User: Which surface of this PTS sugar transporter does the nanobody cover?

Target: MRYRDETDPQRAARLHAKTREKDMATKAEKIVAGLGGIENIDEIEGCITRLRTEVHDASKVDEAALKAAGAHGVVKMGTAIQVVIGTDADPIAADIEDMM

Starting nanobody: EVQLLESGGGEVQPGGSLRLSCAASGFTFSRSAMHWYRQAPGKQREWVSTISNILPPAYASSVKGRFTISRDNAKNTLYLQMSSLRAEDTAVYYCAKAGVTGGKIRRPGYWGQGTLVTVKP

Structure prediction before any mutation:
């Protein structure tokens, strides 16, 4: 008995895409919290594997929270904060733009 | 061209309420985070509140519980409901959004003209 039982690959792909979008948004939210909240972020840019940010108050940046959110490293140079994320940097920056 | 036009300011007694509006055009309003800022006489402009598609509305500690940000995407209009107003809330209130140049997101990038709120002592 041959089927065309629609284990719809488009439905599965759509579900996987939706799950990935939620995971990116959650990671973006955690990174924003680790940077001191959205109100603490003055500028942000995705750069391949890094988020390059300028924050208002560097003392609000929580490096442990950023690493828990998935950062491989955090570089602080005054109020210039780089968050090493990996290949997710551009999608995460796009999600953060929607908060900005 | 991004345009932001605030309205609804006026004079009010302490404990009173006002609703501010911001008419927006020139961008996809429903996909943009929107902000209220204020500037009291002789002070620097300060962030008041933000609404976005992703995060819950956020508020400065000085207004939390008294102000409510909202939006109507069908009307391209941002709102700030202010209640329990105090003299220290006297300021020019600005609607704002981020700008993007060369992949860098910067906030704020665009401002309205402002609307004056005066809370009488």
């Amino acid at each position: 008995m041959r089927y065309r039982d629609e284990t719809d690959p488009q439905r599965a792909a759509r579900l996987h895409a939706k799950t990935r979008e939620k995971d990116m948004a959650t990671k973006a939210e955690k990174i924003v919290a680790g940077l001191g909240g959205i109100e603490n972020i003055d500028e942000i840019e995705g750069c391949i594997t890094r988020l390059r940010t300028e924050v208002h108050d560097a003392s609000k940046v929580d490096e442990a929270a950023l690493k828990a959110a998935g950062a491989h490293g955090v570089v602080k140079m005054g109020t210039a904060i780089q968050v090493v994320i990996g290949t997710d940097a551009d999608p995460i920056a796009a999600d953060i733009e929607d908060m900005m | 061209e991004v345009q932001l036009l605030e309205s609804g300011g006026g004079e009010v007694q302490p404990g009173g309420s006002l609703r501010l509006s911001c008419a927006a055009s020139g961008f996809t309003f429903s996909r943009s985070a929107m902000h209220w800022y204020r500037q009291a006489p002789g002070k620097q402009r300060e962030w008041v509140s933000t609404i976005s598609n992703i995060l819950p509305p956020a508020y400065a500690s000085s207004v939390k519980g008294r102000f409510t940000i909202s939006r109507d995407n069908a009307k391209n209009t941002l709102y700030l409901q202010m209640s329990s107003l105090r003299a220290e809330d006297t300021a020019v209130y600005y609607c704002a959004k981020a700008g993007v140049t060369g992949g860098k997101i910067r906030r704020p990038g665009y401002w309205g003209q402002g609307t004056l709120v005066t809370v009488k002592p």

Advisor: It covers an acidic patch of the target: the stretch from Ile38 to Glu45, which ends in a strand, plus Glu29 and the C-terminal residues through Met99 and Met100. Numbering is sequential along each chain, without an antibody scheme. All structures, and all verdicts on whether binding rises, falls or holds, are computed rather than measured.

User: Call the best design at each step the parent sequence. What does valine in place of the binder's Ile54 do to binding?

Advisor: Predicted binding becomes stronger, and valine enters the parent sequence. In CDR2, isoleucine lies against target Glu29, Asp95, Asp98 and Met99, while valine here keeps Glu29 and Met99. A smaller hydrophobic group may sit more comfortably beside these carboxylates.

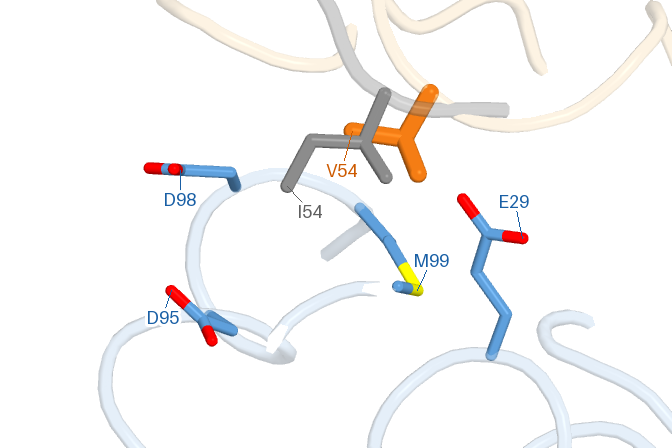
Valine in place of Ile54 near target Glu29, Asp95, Asp98 and Met99, with the old side chain gray, the new one orange and target residues blue. In every panel, a dashed line is a polar contact in that particular model; a bond that most other predictions lack is treated as absent in the text.

User: Is histidine in place of Gly102, with glycine in place of Arg107, beneficial, detrimental or neutral?

Advisor: Highly detrimental, by prediction. In CDR3, Gly102 only grazes target Glu45, but Arg107 hydrogen-bonds to the backbone of target Ile38, Glu39, Ile41 and Asp42. The variant cannot be placed reliably. Losing arginine is a plausible cause, though this step does not isolate it.

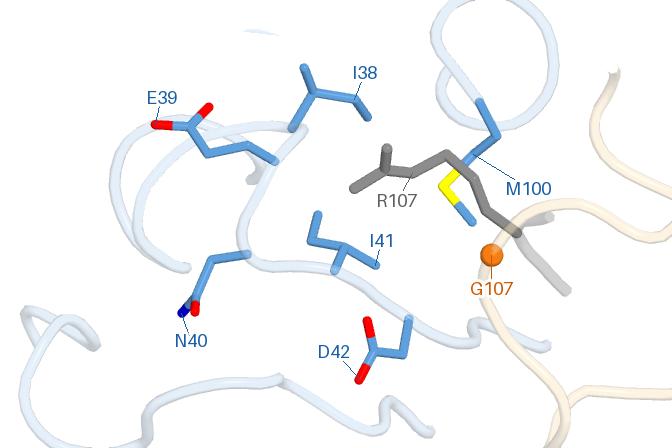
Glycine in place of Arg107, overlaid on the parent pose near target Ile38 to Asp42 and Met100.

User: With alanine in place of Pro108, how does the binder compare with the parent sequence?

Advisor: It is predicted to bind far better, so alanine stays. Neither residue at this CDR3 position has a lasting target contact. Neighbouring Arg107 gains a salt bridge to target Asp42, while binder Lys104 loses one to Glu43. Removing proline's rigid ring may let the loop settle more favorably.

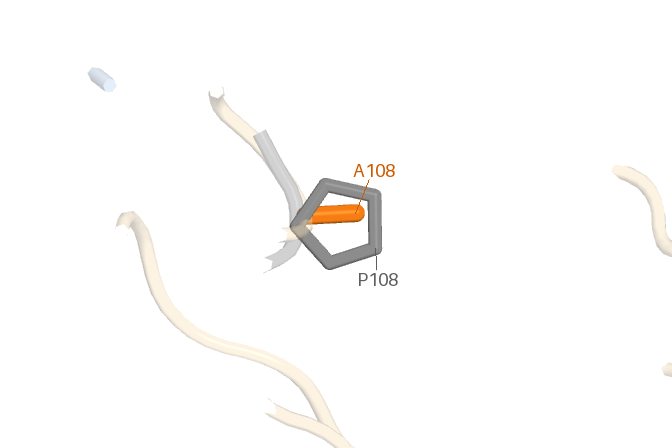
Alanine in place of Pro108, with no target residue close enough to draw.

User: Does tyrosine in place of Ala98, with leucine in place of Val100, improve affinity?

Advisor: No, predicted affinity drops sharply. In CDR3, Ala98 rests against target Met100, and Val100 brushes target Glu97. The variant has no dependable pose, so crowding by the larger side chains is only a guess.

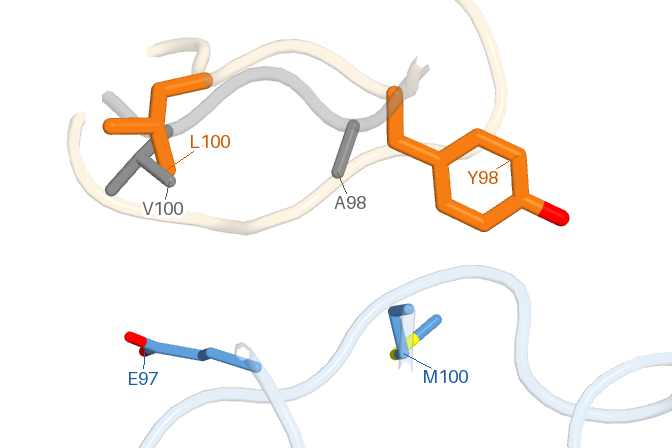
Tyrosine in place of Ala98 and leucine in place of Val100, near target Glu97 and Met100.

User: True or false: aspartate in place of Lys104 weakens binding.

Advisor: True, modelled binding is much weaker. This CDR3 lysine lies along target Glu43, and no convincing arrangement emerges with aspartate. A negative charge is probably repelled by the acidic strand.

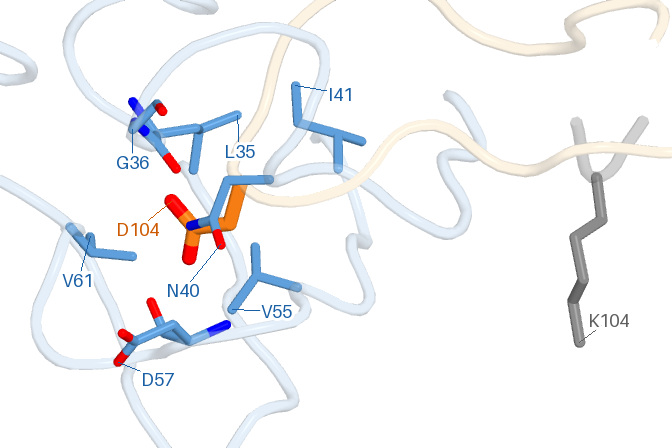
Aspartate in place of Lys104, overlaid on the parent pose, with target residues including Asn40, Ile41 and Asp57.

User: Is the binder worse with tyrosine in place of Ser52 and isoleucine in place of Leu55?

Advisor: Yes, it is predicted to bind far worse. In CDR2, Ser52 skims target Asp98 and Met99, while Leu55 meets target Glu29, Ile38 and Met99. Tyrosine instead leans on Ile38, which isoleucine scarcely reaches. Despite gains elsewhere, binder Val54 loses Met99, and Arg107 loses its packing against Ile38 and Met100. The pair seems to shift the binder on this hydrophobic patch.

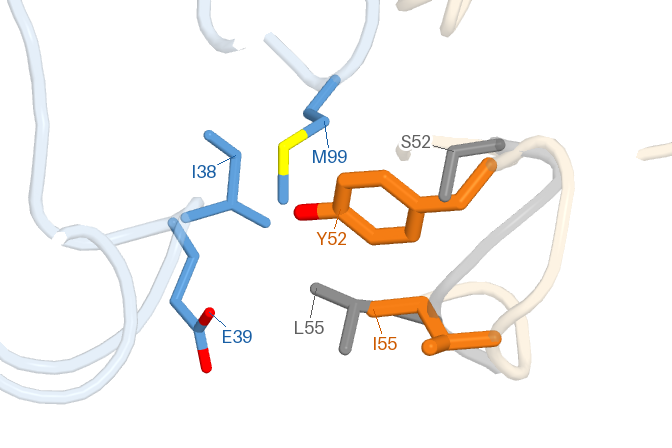
Tyrosine in place of Ser52 and isoleucine in place of Leu55 near target Ile38, Glu39 and Met99, with the parent overlaid on the new pose.

User: What follows from isoleucine in place of Arg107?

Advisor: Computed binding becomes weaker. Isoleucine keeps the main-chain hydrogen bond with target Asp42 and still touches Ile38 and Met100. It gives up the salt bridge and the bonds to the backbone of Ile38, Glu39 and Ile41, suggesting that packing cannot replace arginine's polar tip.

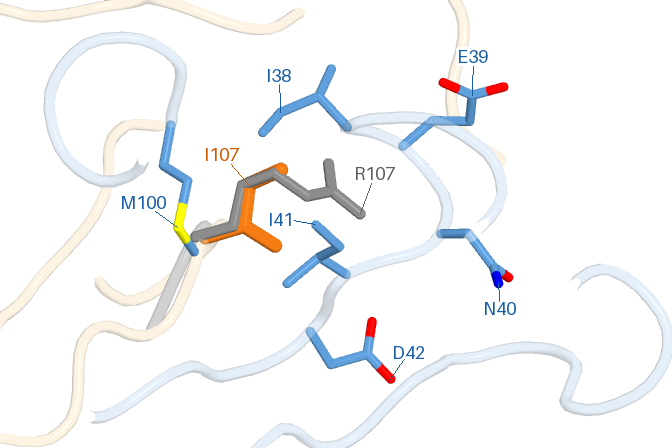
Isoleucine in place of Arg107, near target Ile38 to Asp42 and Met100.

User: How would you label leucine in place of Val54: beneficial, detrimental or neutral?

Advisor: Detrimental in the prediction. Valine in the current parent sequence touches target Glu29, Asp98 and Met99, whereas leucine retains only Met99. Since valine also beats isoleucine, the site appears to suit a compact side chain.

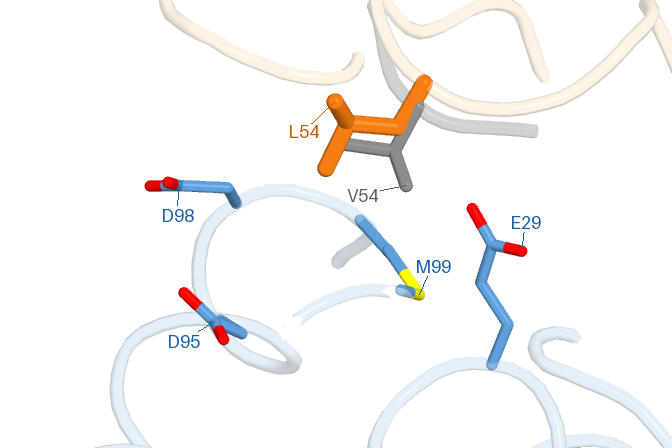
Leucine in place of Val54, near target Glu29, Asp95, Asp98 and Met99.

User: How does the binder compare after valine in place of Lys104 and isoleucine in place of Arg106?

Advisor: It is expected to bind better, and both CDR3 substitutions join the parent sequence. Valine keeps lysine's contact with target Glu43 and adds Glu45. Isoleucine stays against Glu43 without arginine's salt bridge. Beta-branched residues favor an extended backbone, which may help pairing with the target strand, but neither substitution can be credited alone.

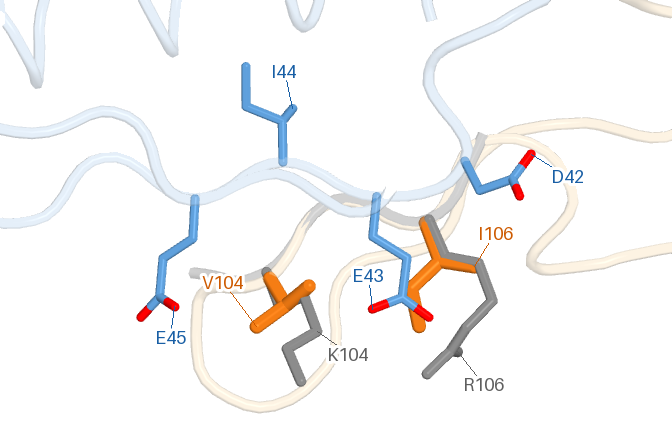
Valine in place of Lys104 and isoleucine in place of Arg106, beside target Asp42 to Glu45.

User: Does affinity improve with alanine in place of Val100?

Advisor: No, computed affinity falls steeply. Valine's faint contact with target Glu97 disappears and binder Val54 loses target Asp98, while Arg107 adds packing on Asp42. These small changes do not explain so large a loss; valine may support the loop's shape.

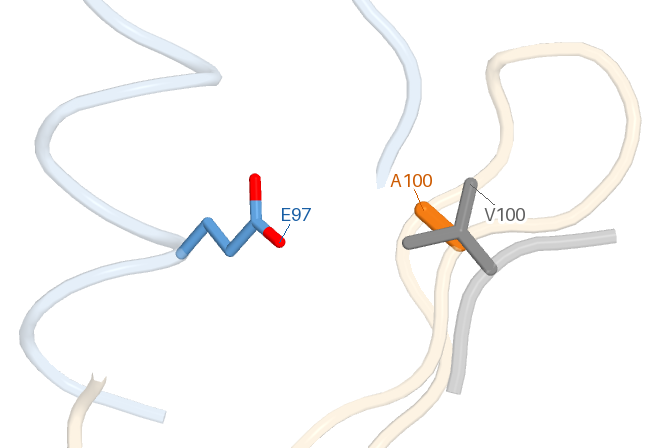
Alanine in place of Val100, near target Glu97.

User: True or false: asparagine in place of Ser52 makes a weaker binder.

Advisor: False; predicted binding barely shifts, and serine stays. Serine only brushes target Asp98, whereas asparagine touches target Met99 and hydrogen-bonds to its backbone. Binder His35 gains packing on Met100, but Leu55 loses Ile38, so the changes may cancel.

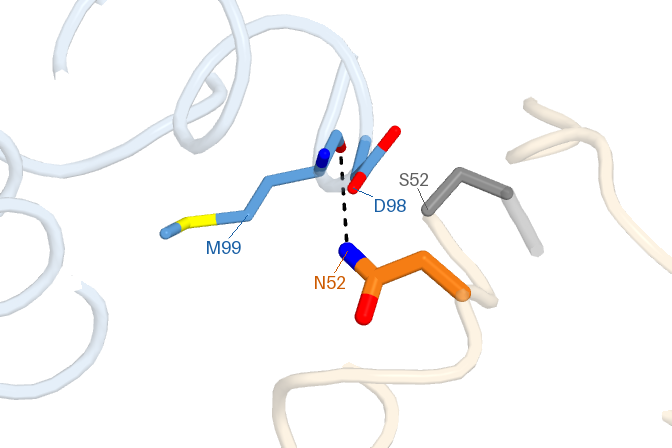
Asparagine in place of Ser52, near target Asp98 and Met99.

User: Is binding worse with aspartate in place of Ser52 and histidine in place of Ile106?

Advisor: Yes, far worse by prediction, with no trustworthy pose. Ser52 sits near target Asp98, and Ile106 against target Glu43. Charge repulsion at the former or poorer strand pairing at the latter could be responsible.

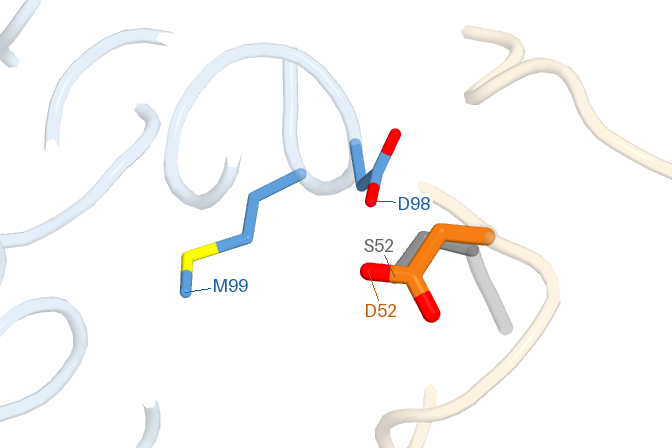
Aspartate in place of Ser52, overlaid on the parent pose near target Asp98 and Met99.

User: What is the consequence of arginine in place of Ile105?

Advisor: Modelled binding becomes much weaker. This CDR3 isoleucine pairs its backbone with target Ile44 and nestles among Ile44, Glu97 and Met100. Arginine keeps all that and adds a bond to Glu97's backbone, so its own contacts do not explain the drop. Burying a charge may be costly, and binder Ala98 and Val54 lose target Met100 and Asp98, respectively.

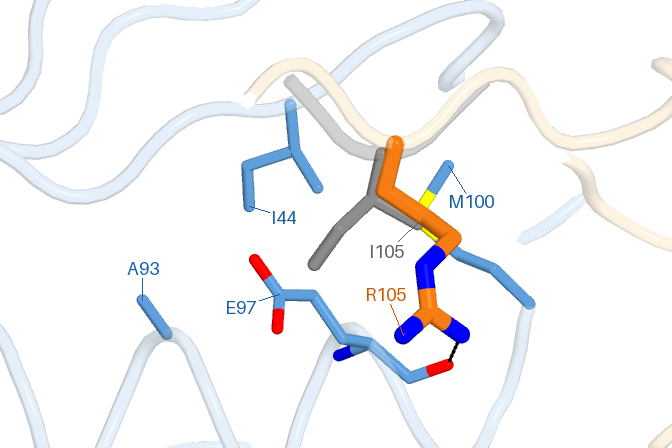
Arginine in place of Ile105, near target Ile44, Ala93, Glu97 and Met100.

User: Beneficial, detrimental or neutral: isoleucine in place of Val100, with valine in place of Gly102?

Advisor: Strongly detrimental to predicted binding. The original residues lightly touch target Glu97 and Glu45, respectively, and the variant finds no reliable placement. The loop may not tolerate the added bulk or the loss of glycine's flexibility.

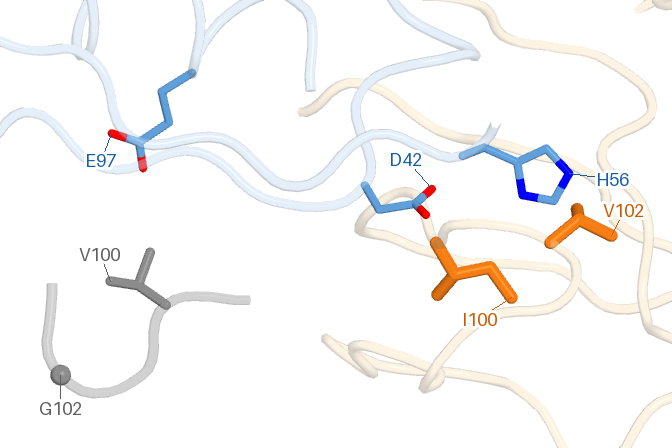
Isoleucine in place of Val100 and valine in place of Gly102, overlaid on the parent pose with target Asp42, His56 and Glu97.

User: With leucine in place of Ala98 and tyrosine in place of Arg107, how does binding compare?

Advisor: It is predicted to be far worse than for the parent sequence. Both original residues touch target Met100, and arginine also bridges to Asp42. The new pose is uncertain, but leucine may crowd the methionine, and tyrosine is unlikely to reproduce arginine's hydrogen bonds.

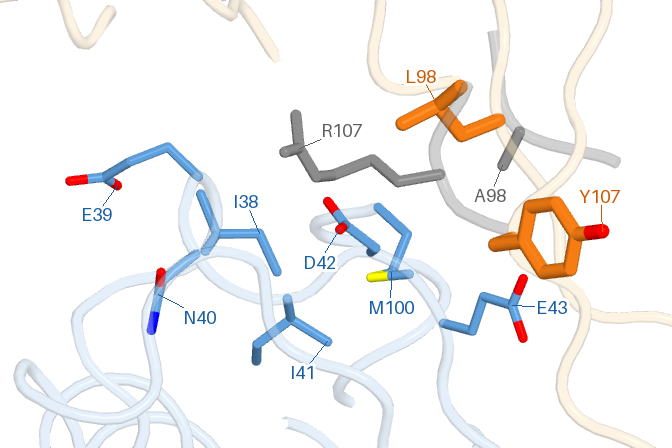
Leucine in place of Ala98 and tyrosine in place of Arg107, overlaid on the parent pose near target Ile38 to Glu43 and Met100.

User: Does tryptophan in place of Arg107 raise affinity?

Advisor: No, expected affinity drops greatly, leaving no credible pose. Arginine offers several hydrogen-bond donors to the target backbone at Ile38, Glu39 and Ile41. A rigid, uncharged indole probably cannot serve that site.

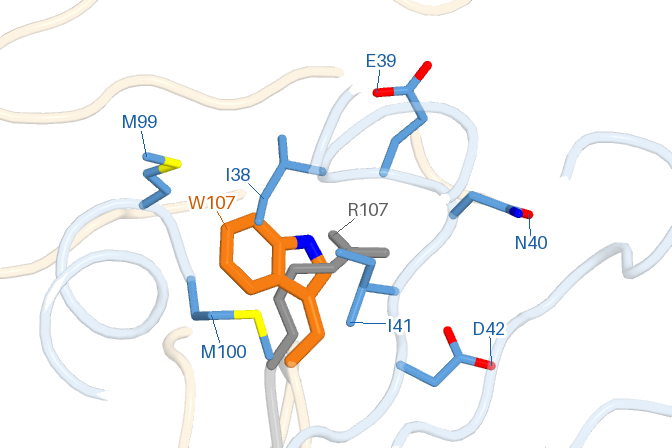
Tryptophan in place of Arg107, overlaid on the parent pose near target Ile38 to Asp42, Met99 and Met100.

User: True or false: isoleucine in place of Leu55, with histidine in place of Gly103, weakens binding.

Advisor: True, it weakens in the prediction. Leucine spans target Glu29, Ile38 and Met99, while isoleucine reaches only Met99. In CDR3, histidine rests on target Glu45, where glycine grazes Ile44 and Glu45. Leucine's reach may matter, but its replacement is not tested alone.

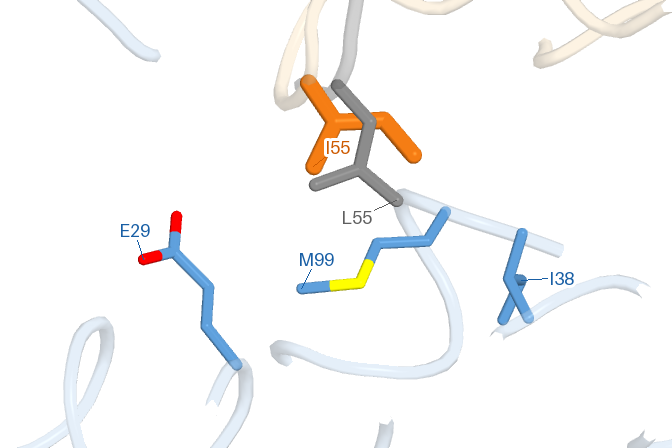
Isoleucine in place of Leu55, near target Glu29, Ile38 and Met99.

User: Is the binder worse with valine in place of Arg107?

Advisor: Yes, computed binding is far worse, and the complex cannot be modelled with confidence. Valine has neither the charge for target Asp42 nor side-chain donors for the nearby backbone, which probably accounts for the loss.

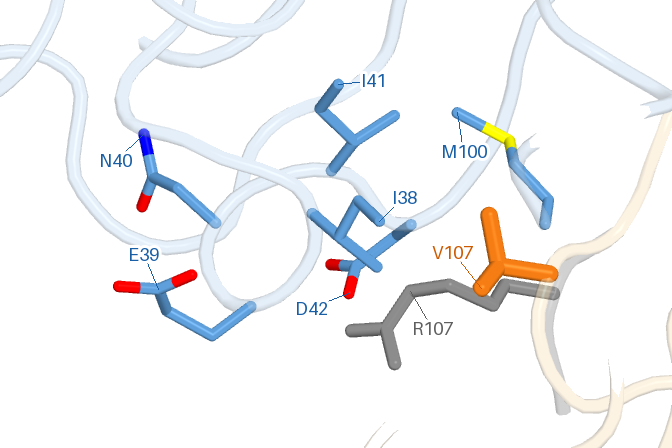
Valine in place of Arg107, near target Ile38 to Asp42 and Met100.

User: Which design comes out best?

Advisor: The one carrying Val54, Val104, Ile106 and Ala108. It is predicted to bind far better than the start, with a confidently modelled interface.

Its sequence: EVQLLESGGGEVQPGGSLRLSCAASGFTFSRSAMHWYRQAPGKQREWVSTISNVLPPAYASSVKGRFTISRDNAKNTLYLQMSSLRAEDTAVYYCAKAGVTGGVIIRAGYWGQGTLVTVKP

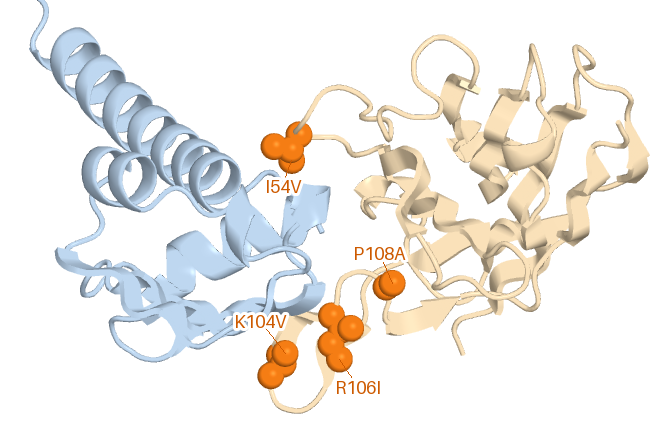
The whole final complex, with the target pale blue, the binder pale orange and side chains that differ from the start as orange spheres.

User: What does this target want from a binder?

Advisor: The predictions favor a CDR3 that pairs with the target strand, through Ile105 to target Ile44 and Arg107 to target Asp42. Position 105 suits a hydrophobic side chain, while arginine, with its hydrogen bonds and salt bridge, beats every replacement tried at 107. Binder Ala33, His35 and Ala98 surround target Met100, compact Val54 and longer Leu55 cover target Met99, and framework Trp47 meets target Glu39.

Within CDR3, the predictions also favor Val104 and Ile106 together, valine at 100, and alanine over proline at 108. They argue against aspartate at 104 and, less certainly because the substitutions come in pairs, against aspartate at 52 or bulk at 98 and 102. Acidic as the surface is, positive charge is not favored everywhere: it appears to pay at 107 and is best avoided at 105.